Side-chain changes in a nanobody against a Sphingomonadales RNA-binding protein

The starting design was a 119-residue nanobody (VHH) that could not be placed with confidence anywhere on its target, an RNA-binding protein from Sphingomonadales. All structures and binding effects reported here were computed, not measured.

Target sequence: MASPGAAGSIRLDKLLWYLRFARSRSLAQALIAAGHIRLDGRRVTRASCAVHAGQTLVLPVGERIEVLRLLSLPGRRGPASEAQAHYLRLGPEAPSPPSAAISGEGKAVSRDASDEPME

Starting design: EVQLLESGGGEVQPGGSLRLSCAASGFTLSSSHMSWYRQAPGKQREWVSHIYDDGLTYYAESVKGRFTISRDNAKNTLYLQMSSLRAEDTAVYYCARLWVSSSSYRYVWGQGTLVTVKP

Structure prediction before any mutation:
């Protein structure tokens, strides 16, 4: 089933600006051109790249790399709380202990993303 | 099974250097998103550096110019070269692998290696 936004899209540069990941559209365009953004795992460098709800972004935000899922398309650059309602963070949310072996927290093991957003 | 094993931590004086290693098994490091994180006692885990699946690198502002992320694909090993170390760099350092698709994501963490910078 297509997501609610399957027919709708937004330009990547506008999206980054509306979500407050860039302070201006031209800074968003520079970030995109630098090649640091992945959309559904693919590198994107065109500012006009169409983005839909349900897609996953990997990008630098502030002093960290963020992995997030776009839940809905913003219609404007509103306050930060409005922007944050449009996406779910999938990356690590400062967990105190590292993820451990399936049998515990003692050794490095994989943690499947299909577990809850777990973080 | 995907596993990561950090090594190379230790005690150094301010201004000193260390190189951390993260041996990877169960996947090909050269086509993966890899990061270094660190966690100081009593603090939240902090992102340090990232190398994208195509080799592009990015750094937290606090370590730019002092730390270099790199990898040796023949040895399937990720590195963090640290120089000009400061007391505030004292932390347990973790390597992490990020895998992302349109419908899921997955983090795998190492056990960590302790870096202590004595004042």
């Amino acid at each position: 089933m297509a997501s609610p936004g399957a027919a709708g899209s937004i330009r990547l540069d506008k999206l980054l600006w509306y979500l407050r990941f860039a302070r201006s559209r031209s800074l968003a365009q520079a970030l995109i051109a630098a090649g640091h953004i992945r959309l559904d795992g693919r590198r994107v460098t065109r500012a006009s790249c169409a983005v839909h709800a349900g897609q996953t972004l990997v990008l630098p935000v502030g002093e960290r790399i963020e992995v997030l899922r776009l839940l809905s398309l913003p219609g404007r650059r509103g306050p930060a709380s409005e922007a944050q309602a449009h996406y779910l963070r999938l990356g690590p949310e400062a967990p105190s202990p590292p993820s451990a072996a399936i049998s515990g927290e003692g050794k490095a093991v994989s943690r499947d993303a299909s577990d809850e957003p777990m973080e | 099974e995907v596993q990561l094993l950090e090594s190379g931590g230790g005690e150094v004086q301010p201004g000193g250097s260390l190189r951390l290693s993260c041996a990877a098994s169960g996947f090909t490091l050269s086509s993966s998103h890899m990061s270094w994180y660190r966690q100081a006692p009593g603090k939240q885990r902090e992102w340090v550096s990232h190398i994208y699946d195509d080799g592009l690198t990015y750094y937290a502002e606090s370590v730019k110019g002092r730390f270099t992320i790199s990898r040796d694909n023949a040895k399937n090993t990720l590195y963090l070269q640290m120089s000009s170390l400061r007391a505030e760099d004292t932390a347990v350092y973790y390597c992490a692998r990020l895998w992302v698709s349109s419908s899921s994501y997955r983090y795998v963490w190492g056990q960590g290696t302790l870096v202590t910078v004595k004042p």

Numbering runs sequentially along each chain, with no antibody scheme. Every change was made in the binder, on the running best, which at first was the starting design.

The first variant combined His33→Tyr in CDR1 with Tyr105→Met in CDR3. Without a reliable pose, neither old residue had assignable contacts. The predicted verdict was an impaired binder. Its placement was also uncertain, so no contacts explained the loss.

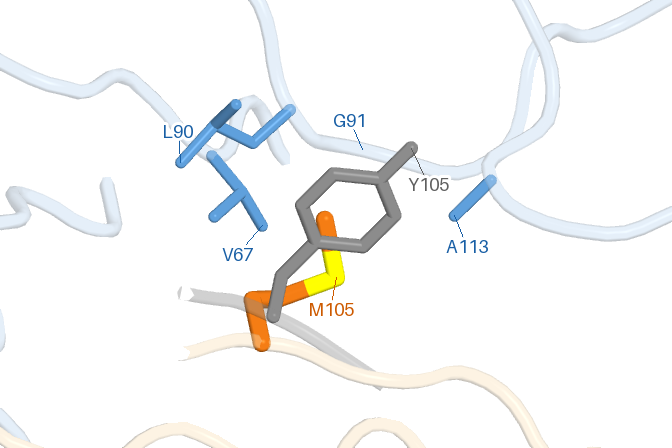
Tyr105→Met near target Val67, Leu90 and Gly91, with the old binder laid onto the new pose (old side chain gray, new orange, target residues blue). Only one of the repeated predictions is pictured each time, with dashes for its possible hydrogen bonds; the text goes by what most predictions agree on, which may be fewer bonds.

Tyr58→Leu replaced a CDR2 ring, whose partners were unknown, with a smaller aliphatic side chain. Predicted affinity stayed about the same. The pose remained unsettled, and the starting design was retained.

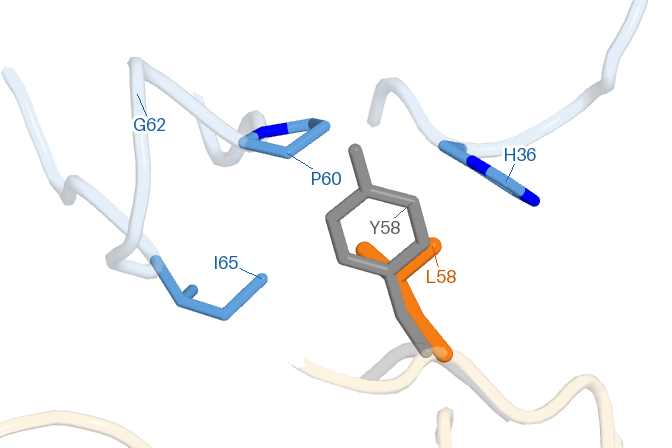
Tyr58→Leu with target His36, Pro60, Gly62 and Ile65.

His33→Tyr was next paired with Asp54→Trp in CDR2, again at positions with no dependable contacts. When these were introduced into the running best, modelled binding was weakened. The variant had no reliable pose from which to infer a cause.

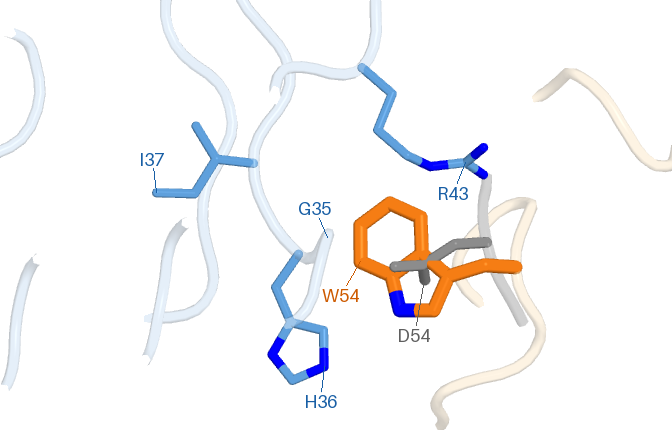
Asp54→Trp near target His36, Ile37 and Arg43, with the old binder laid onto the new pose.

Arg106→Met removed a positive charge from CDR3, where the arginine had no established partner. The variant was expected to keep roughly the affinity of the running best. It too lacked a clear placement and was set aside.

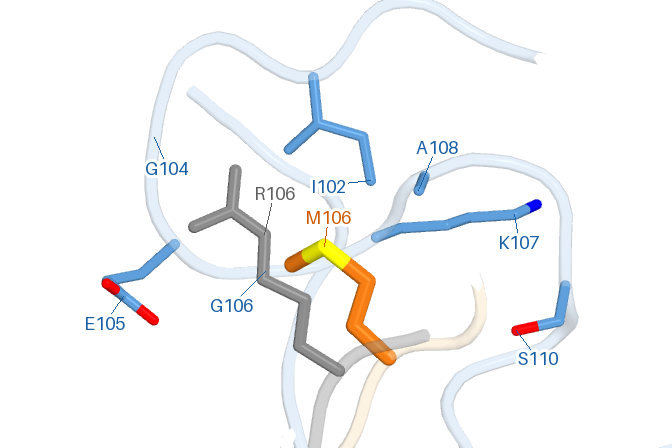
Arg106→Met with target residues including Ile102, Glu105 and Lys107.

Leu98→Val and Tyr105→Trp shrank one CDR3 side chain and enlarged another, both of undetermined contacts. The computed verdict was an impaired binder. With the pose still in doubt, the loss had no structural explanation.

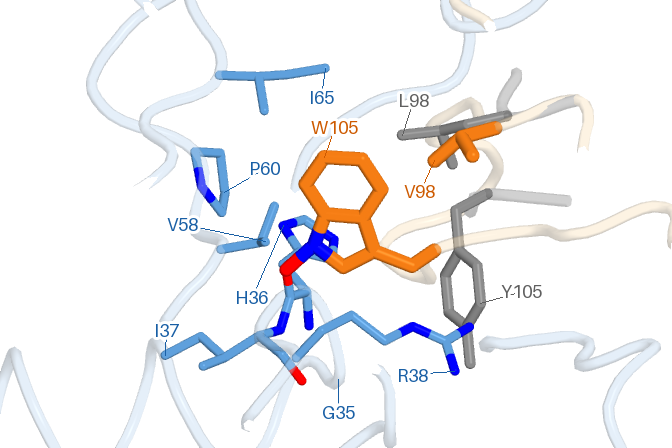
Tyr105→Trp and Leu98→Val near target His36, Arg38, Val58 and Ile65, with the old binder laid onto the new pose.

Tyr58→Leu was tried again, now with Tyr107→Trp in CDR3. Neither tyrosine had a defined place on the target. Predicted affinity went up, and this variant became the running best. A confident pose appeared, with binder Leu58 against target His36 and Pro60, and binder Trp107 against target Val67, Gly91 and Pro92. Since Leu58 alone had made little difference, the tryptophan seemed to tip the balance, perhaps because its broad ring covered this nonpolar patch well. Whether it needed Leu58 alongside was not established.

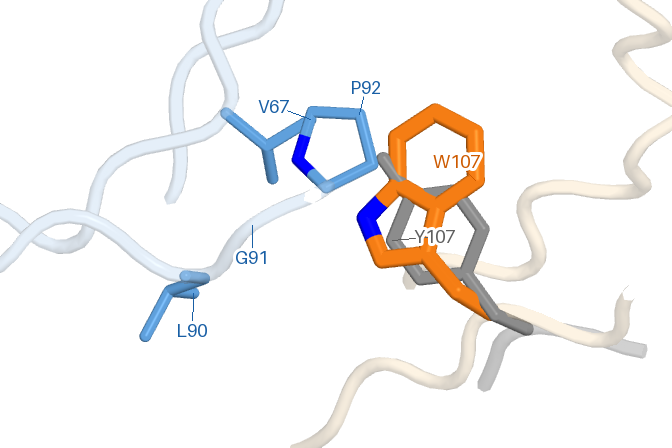
Tyr107→Trp with target Val67, Leu90, Gly91 and Pro92.

The next variant carried Tyr52→Arg in CDR2 and Trp107→Val. Binder Tyr52 had hydrogen-bonded to the backbone of target His36 and rested on His36 and Arg38, while the tryptophan had covered target Val67, Gly91 and Pro92. With both changes introduced, predicted binding was greatly weakened, and the pose became uncertain again. A positive charge beside target Arg38 could have been repelled, and valine was probably too small to replace the indole, but the effects were not separated.

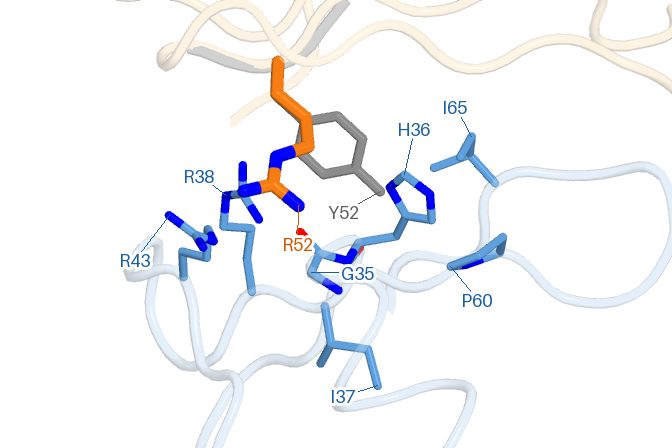
Tyr52→Arg near target His36, Arg38 and Arg43, with the variant laid onto the earlier design's pose.

Tyr105→Val was made alone, where the tyrosine had leaned on target Leu90. The variant was predicted to gain a great deal of affinity and became the running best. In a shifted pose, binder Val105 touched target Val67 as well as Leu90, and binder Trp107 gained a hydrogen bond to the backbone of that leucine. The compact, branched side chain probably let CDR3 settle against the hydrophobic surface better than the long ring had.

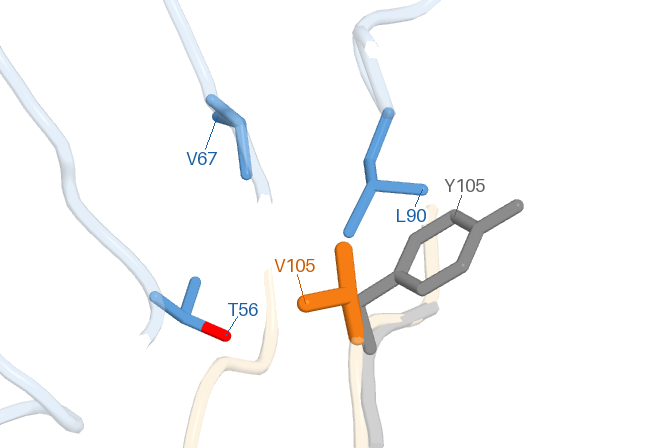
Tyr105→Val near target Thr56, Val67 and Leu90, with the old binder laid onto the new pose.

His33→Ser and Leu56→Asp came together. The histidine had lain against target Arg38, and the leucine against target His36. The predicted verdict was an improved binder, and both changes were carried forward. Binder Ser33 had no lasting contact, whereas Asp56 hydrogen-bonded to target His36 and formed salt bridges with target Arg38 and Arg43.

The pose moved as well. Binder Tyr52 reached target Val58, binder Val105 reached target Thr56, and binder Val100 traded target Val58 for Asp40. Binder Asp53 lost its salt bridge to target Arg38, and binder Ser102 left target Asp40. A carboxylate facing the arginines was a plausible source of the gain, though room freed by the serine may also have mattered.

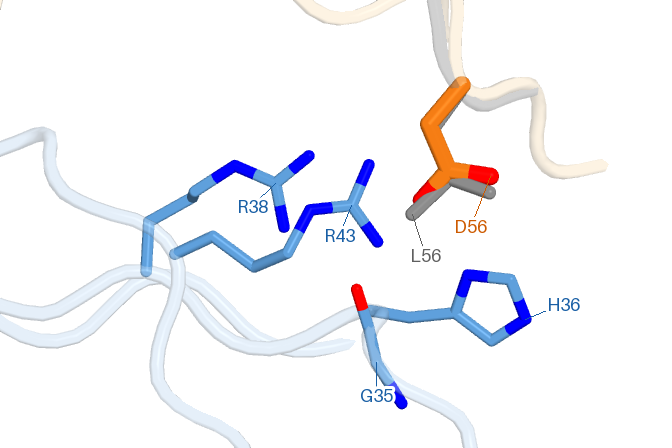
Leu56→Asp near target His36, Arg38 and Arg43, with the old binder laid onto the new pose.

Val105→Tyr restored the original residue where valine had been touching target Thr56, Val67 and Leu90. Predicted affinity went down. The tyrosine kept only Leu90 of these, while adding packing and a hydrogen bond at the backbone of target Gly104. As the pose shifted, binder framework Arg45 hydrogen-bonded to the backbone of target Pro92 and met Glu93, and binder Tyr94 met target Pro95. These additions apparently did not repay the loss of valine's close fit on the target strands.

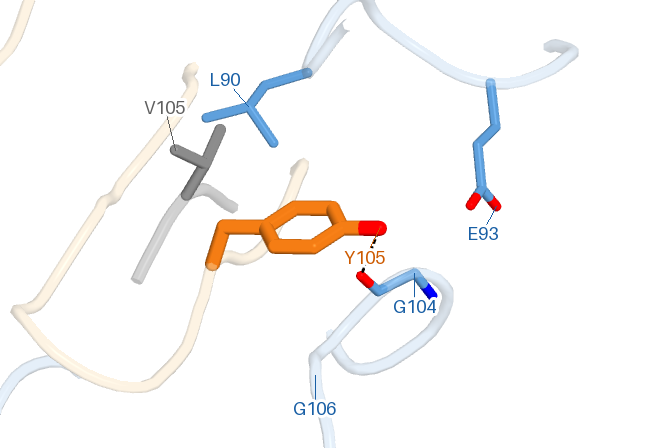
Val105→Tyr near target Leu90, Glu93 and Gly104, with the old binder laid onto the new pose.

Tyr52→His was paired with Val108→Ile in CDR3. The tyrosine had hydrogen-bonded to the target His36 backbone and contacted His36, Arg38 and Val58; the valine had no regular partner. When the pair was introduced, modelled binding was weakened. Binder His52 touched only target Arg38, and binder Ile108 picked up target Ala108, Val109 and Ser110. In the altered pose, binder Asp53 replaced Asp56 in bridging to target Arg38, and binder Leu98 lost target Val67. Histidine may have been too short to do the tyrosine's work, although the isoleucine could have shared the blame.

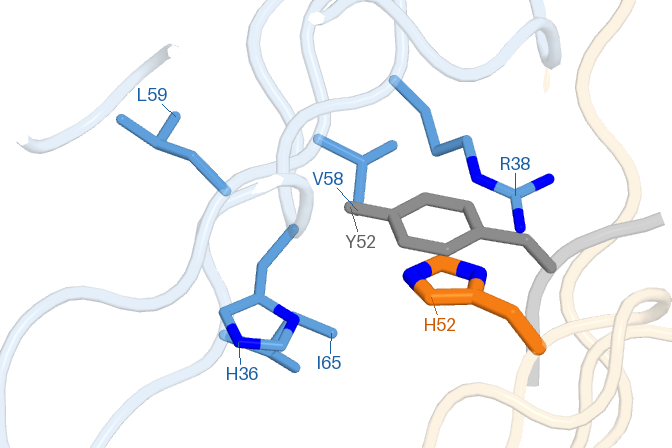
Tyr52→His with target His36, Arg38, Val58, Leu59 and Ile65.

Asp56→Glu and Leu58→Tyr enlarged nearby CDR2 residues. The aspartate had engaged target His36, Arg38 and Arg43, and the leucine had sat on target His36 and Pro60. The variant was predicted to lose much of its affinity. The pose shifted, and binder Glu56 kept target His36 and Arg43 but lacked the salt bridge to Arg38, while binder Tyr58 met the same partners as leucine. The longer acid may have fitted the arginines poorly, or the bulkier ring may have displaced the loop. Conserving the charge was not enough in this pair.

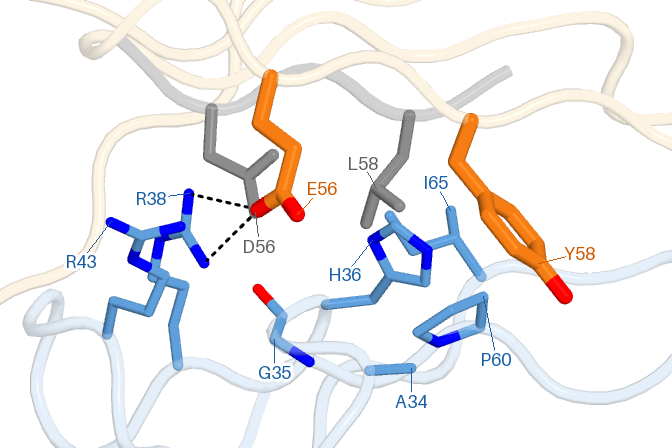
Asp56→Glu and Leu58→Tyr with target residues including His36, Arg38, Arg43 and Pro60.

Tyr52→Asn was combined with Ser101→Arg in CDR3. The tyrosine had spanned target His36, Arg38 and Val58, while the serine had only grazed target Asp40. The computed verdict was a severely impaired binder. Binder Asn52 retained only target Arg38, with no backbone hydrogen bond, and binder Arg101 found no stable partner. The pose moved, and again binder Asp53 gained a salt bridge to target Arg38 as binder Asp56 lost its own. The resemblance to the histidine variant suggested that the tyrosine helped hold CDR2 in register.

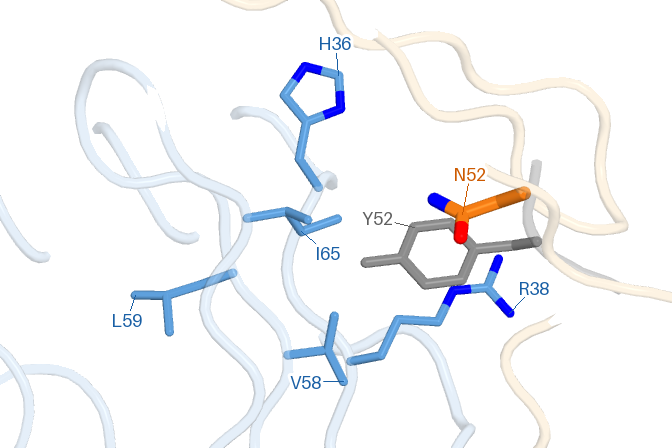
Tyr52→Asn with target His36, Arg38, Val58, Leu59 and Ile65.

Asp54→Tyr and Leu58→Phe put aromatic rings into CDR2. The aspartate had formed salt bridges with target Arg38 and Arg43, and the leucine had contacted target His36 and Pro60. Predicted affinity went down sharply, and the binder could no longer be placed reliably. Removing an acid from the basic patch was a likely cause, but crowding by phenylalanine could not be excluded.

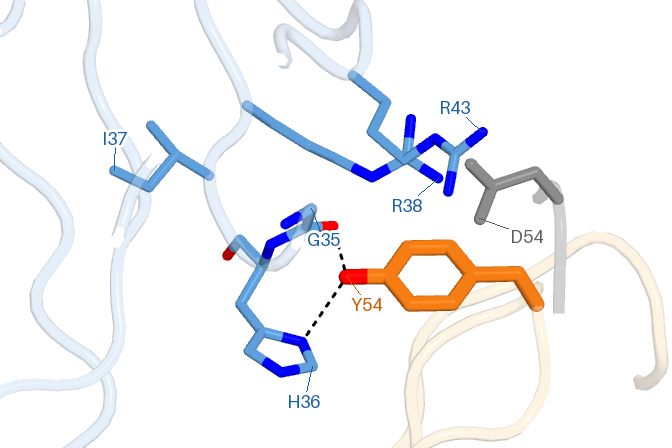
Asp54→Tyr with target Gly35, His36, Ile37, Arg38 and Arg43.

Ser103→Gly removed a CDR3 side chain at a position that just brushed target Arg69. With this change introduced, predicted binding was left essentially unchanged, and the serine was kept. The glycine made similarly faint contact despite a shift in pose, suggesting that the hydroxyl had contributed little.

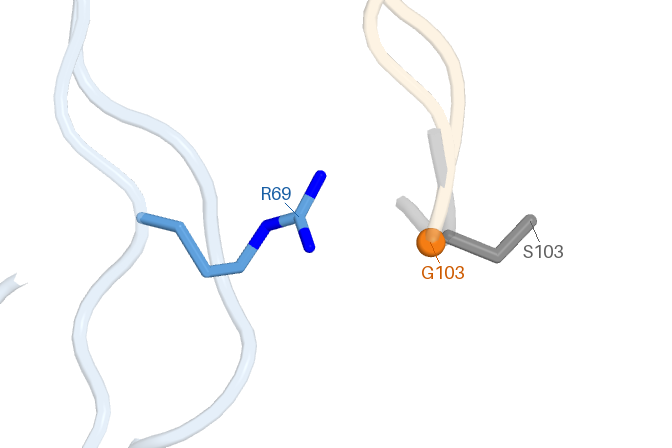
Ser103→Gly near target Arg69, with the old binder laid onto the new pose.

Leu58→Gln placed a polar amide where leucine had rested on target His36 and Pro60. The variant was expected to lose affinity. In a shifted pose, glutamine kept both partners and even added a hydrogen bond to the histidine. That bond probably failed to cover the cost of stripping water from the amide and giving up leucine's nonpolar fit.

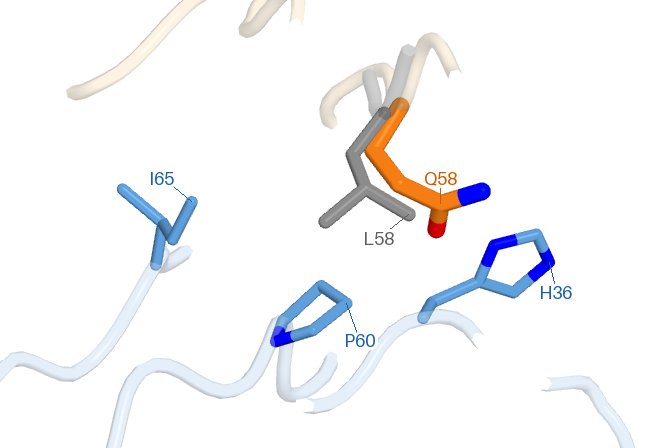
Leu58→Gln with target His36, Pro60 and Ile65.

Ser31→Lys added a positive charge in CDR1, where the serine had made no persistent contact. The predicted verdict was an equivalent binder, and the running best stood. Although the pose moved, lysine also stayed clear of the target, presumably facing solvent.

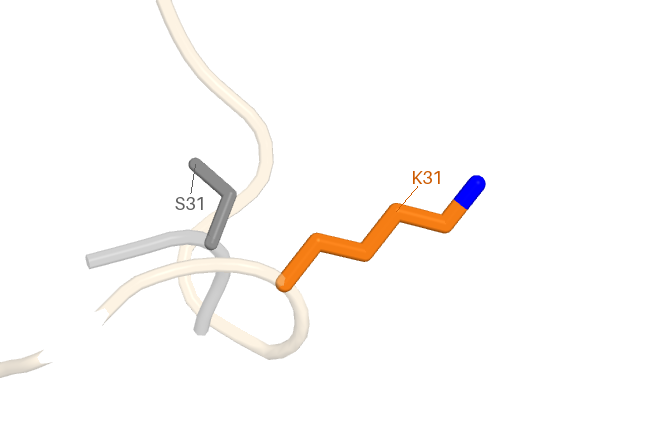
Ser31→Lys, with no target residue close enough to be drawn.

Ser101→Arg was then made alone, replacing the serine that skimmed target Asp40. Predicted affinity stayed about the same, and the change was not kept. The pose shifted, and the arginine had no consistent partner. Its neutrality here pointed to Tyr52→Asn as the main cause of the large loss when the two had been combined.

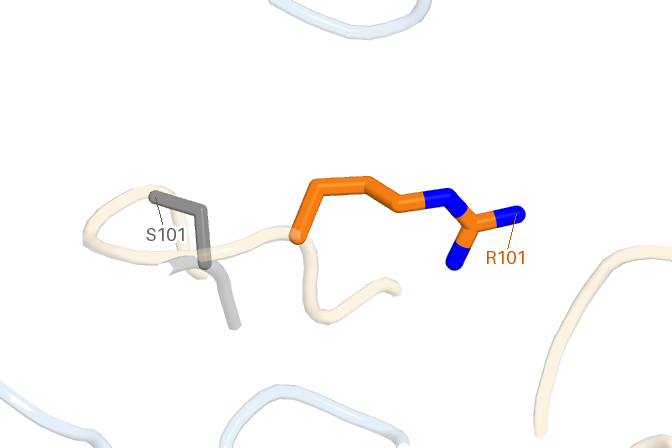
Ser101→Arg, with no target residue close enough to be drawn.

The overall best design carried His33→Ser, Leu56→Asp, Tyr58→Leu, Tyr105→Val and Tyr107→Trp. It was predicted to bind far better than the starting design, through a confidently modelled interface.

Final design: EVQLLESGGGEVQPGGSLRLSCAASGFTLSSSSMSWYRQAPGKQREWVSHIYDDGDTLYAESVKGRFTISRDNAKNTLYLQMSSLRAEDTAVYYCARLWVSSSSVRWVWGQGTLVTVKP

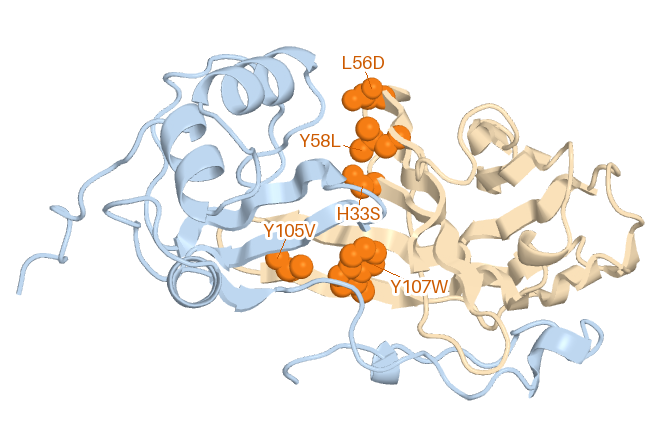
The whole final complex, with the target pale blue, the binder pale orange and the side chains that differ from the start as orange spheres.

The predictions favored a binder that matched two different surfaces. At the basic patch around target His36, Arg38 and Arg43, they favored short acids in CDR2, Asp54 and Asp56, both within salt-bridging reach of the arginines. Beside these they favored tyrosine at binder position 52, long enough to hydrogen-bond to the target backbone while its ring packed, and a modest nonpolar leucine at position 58, over target His36 and Pro60.

At the largely nonpolar surface of target Thr56, Val58, Val67 and Leu90 to Pro92, they favored a compact valine at binder position 105 and a broad tryptophan at 107, with binder Leu98 and Val100 packing nearby. Around these, binder Tyr37 and Trp109 met target Pro92, and binder Trp47, His50 and Glu61 lay along target Glu63 to Ile65, though these outer positions were never varied. Binder positions 31, 101 and 103 tolerated the changes tried without benefiting.

The predictions argued against tyrosine at binder position 105, a polar amide at 58, and shortening Tyr52. On the less certain evidence of paired changes, they also disfavored a positive charge at 52, loss of the acid at 54, a longer acid at 56, an aromatic ring at 58 and a small residue at 107. Added hydrogen bonds or peripheral contacts did not ensure better predicted binding; the favored side chains matched each patch in both size and chemistry.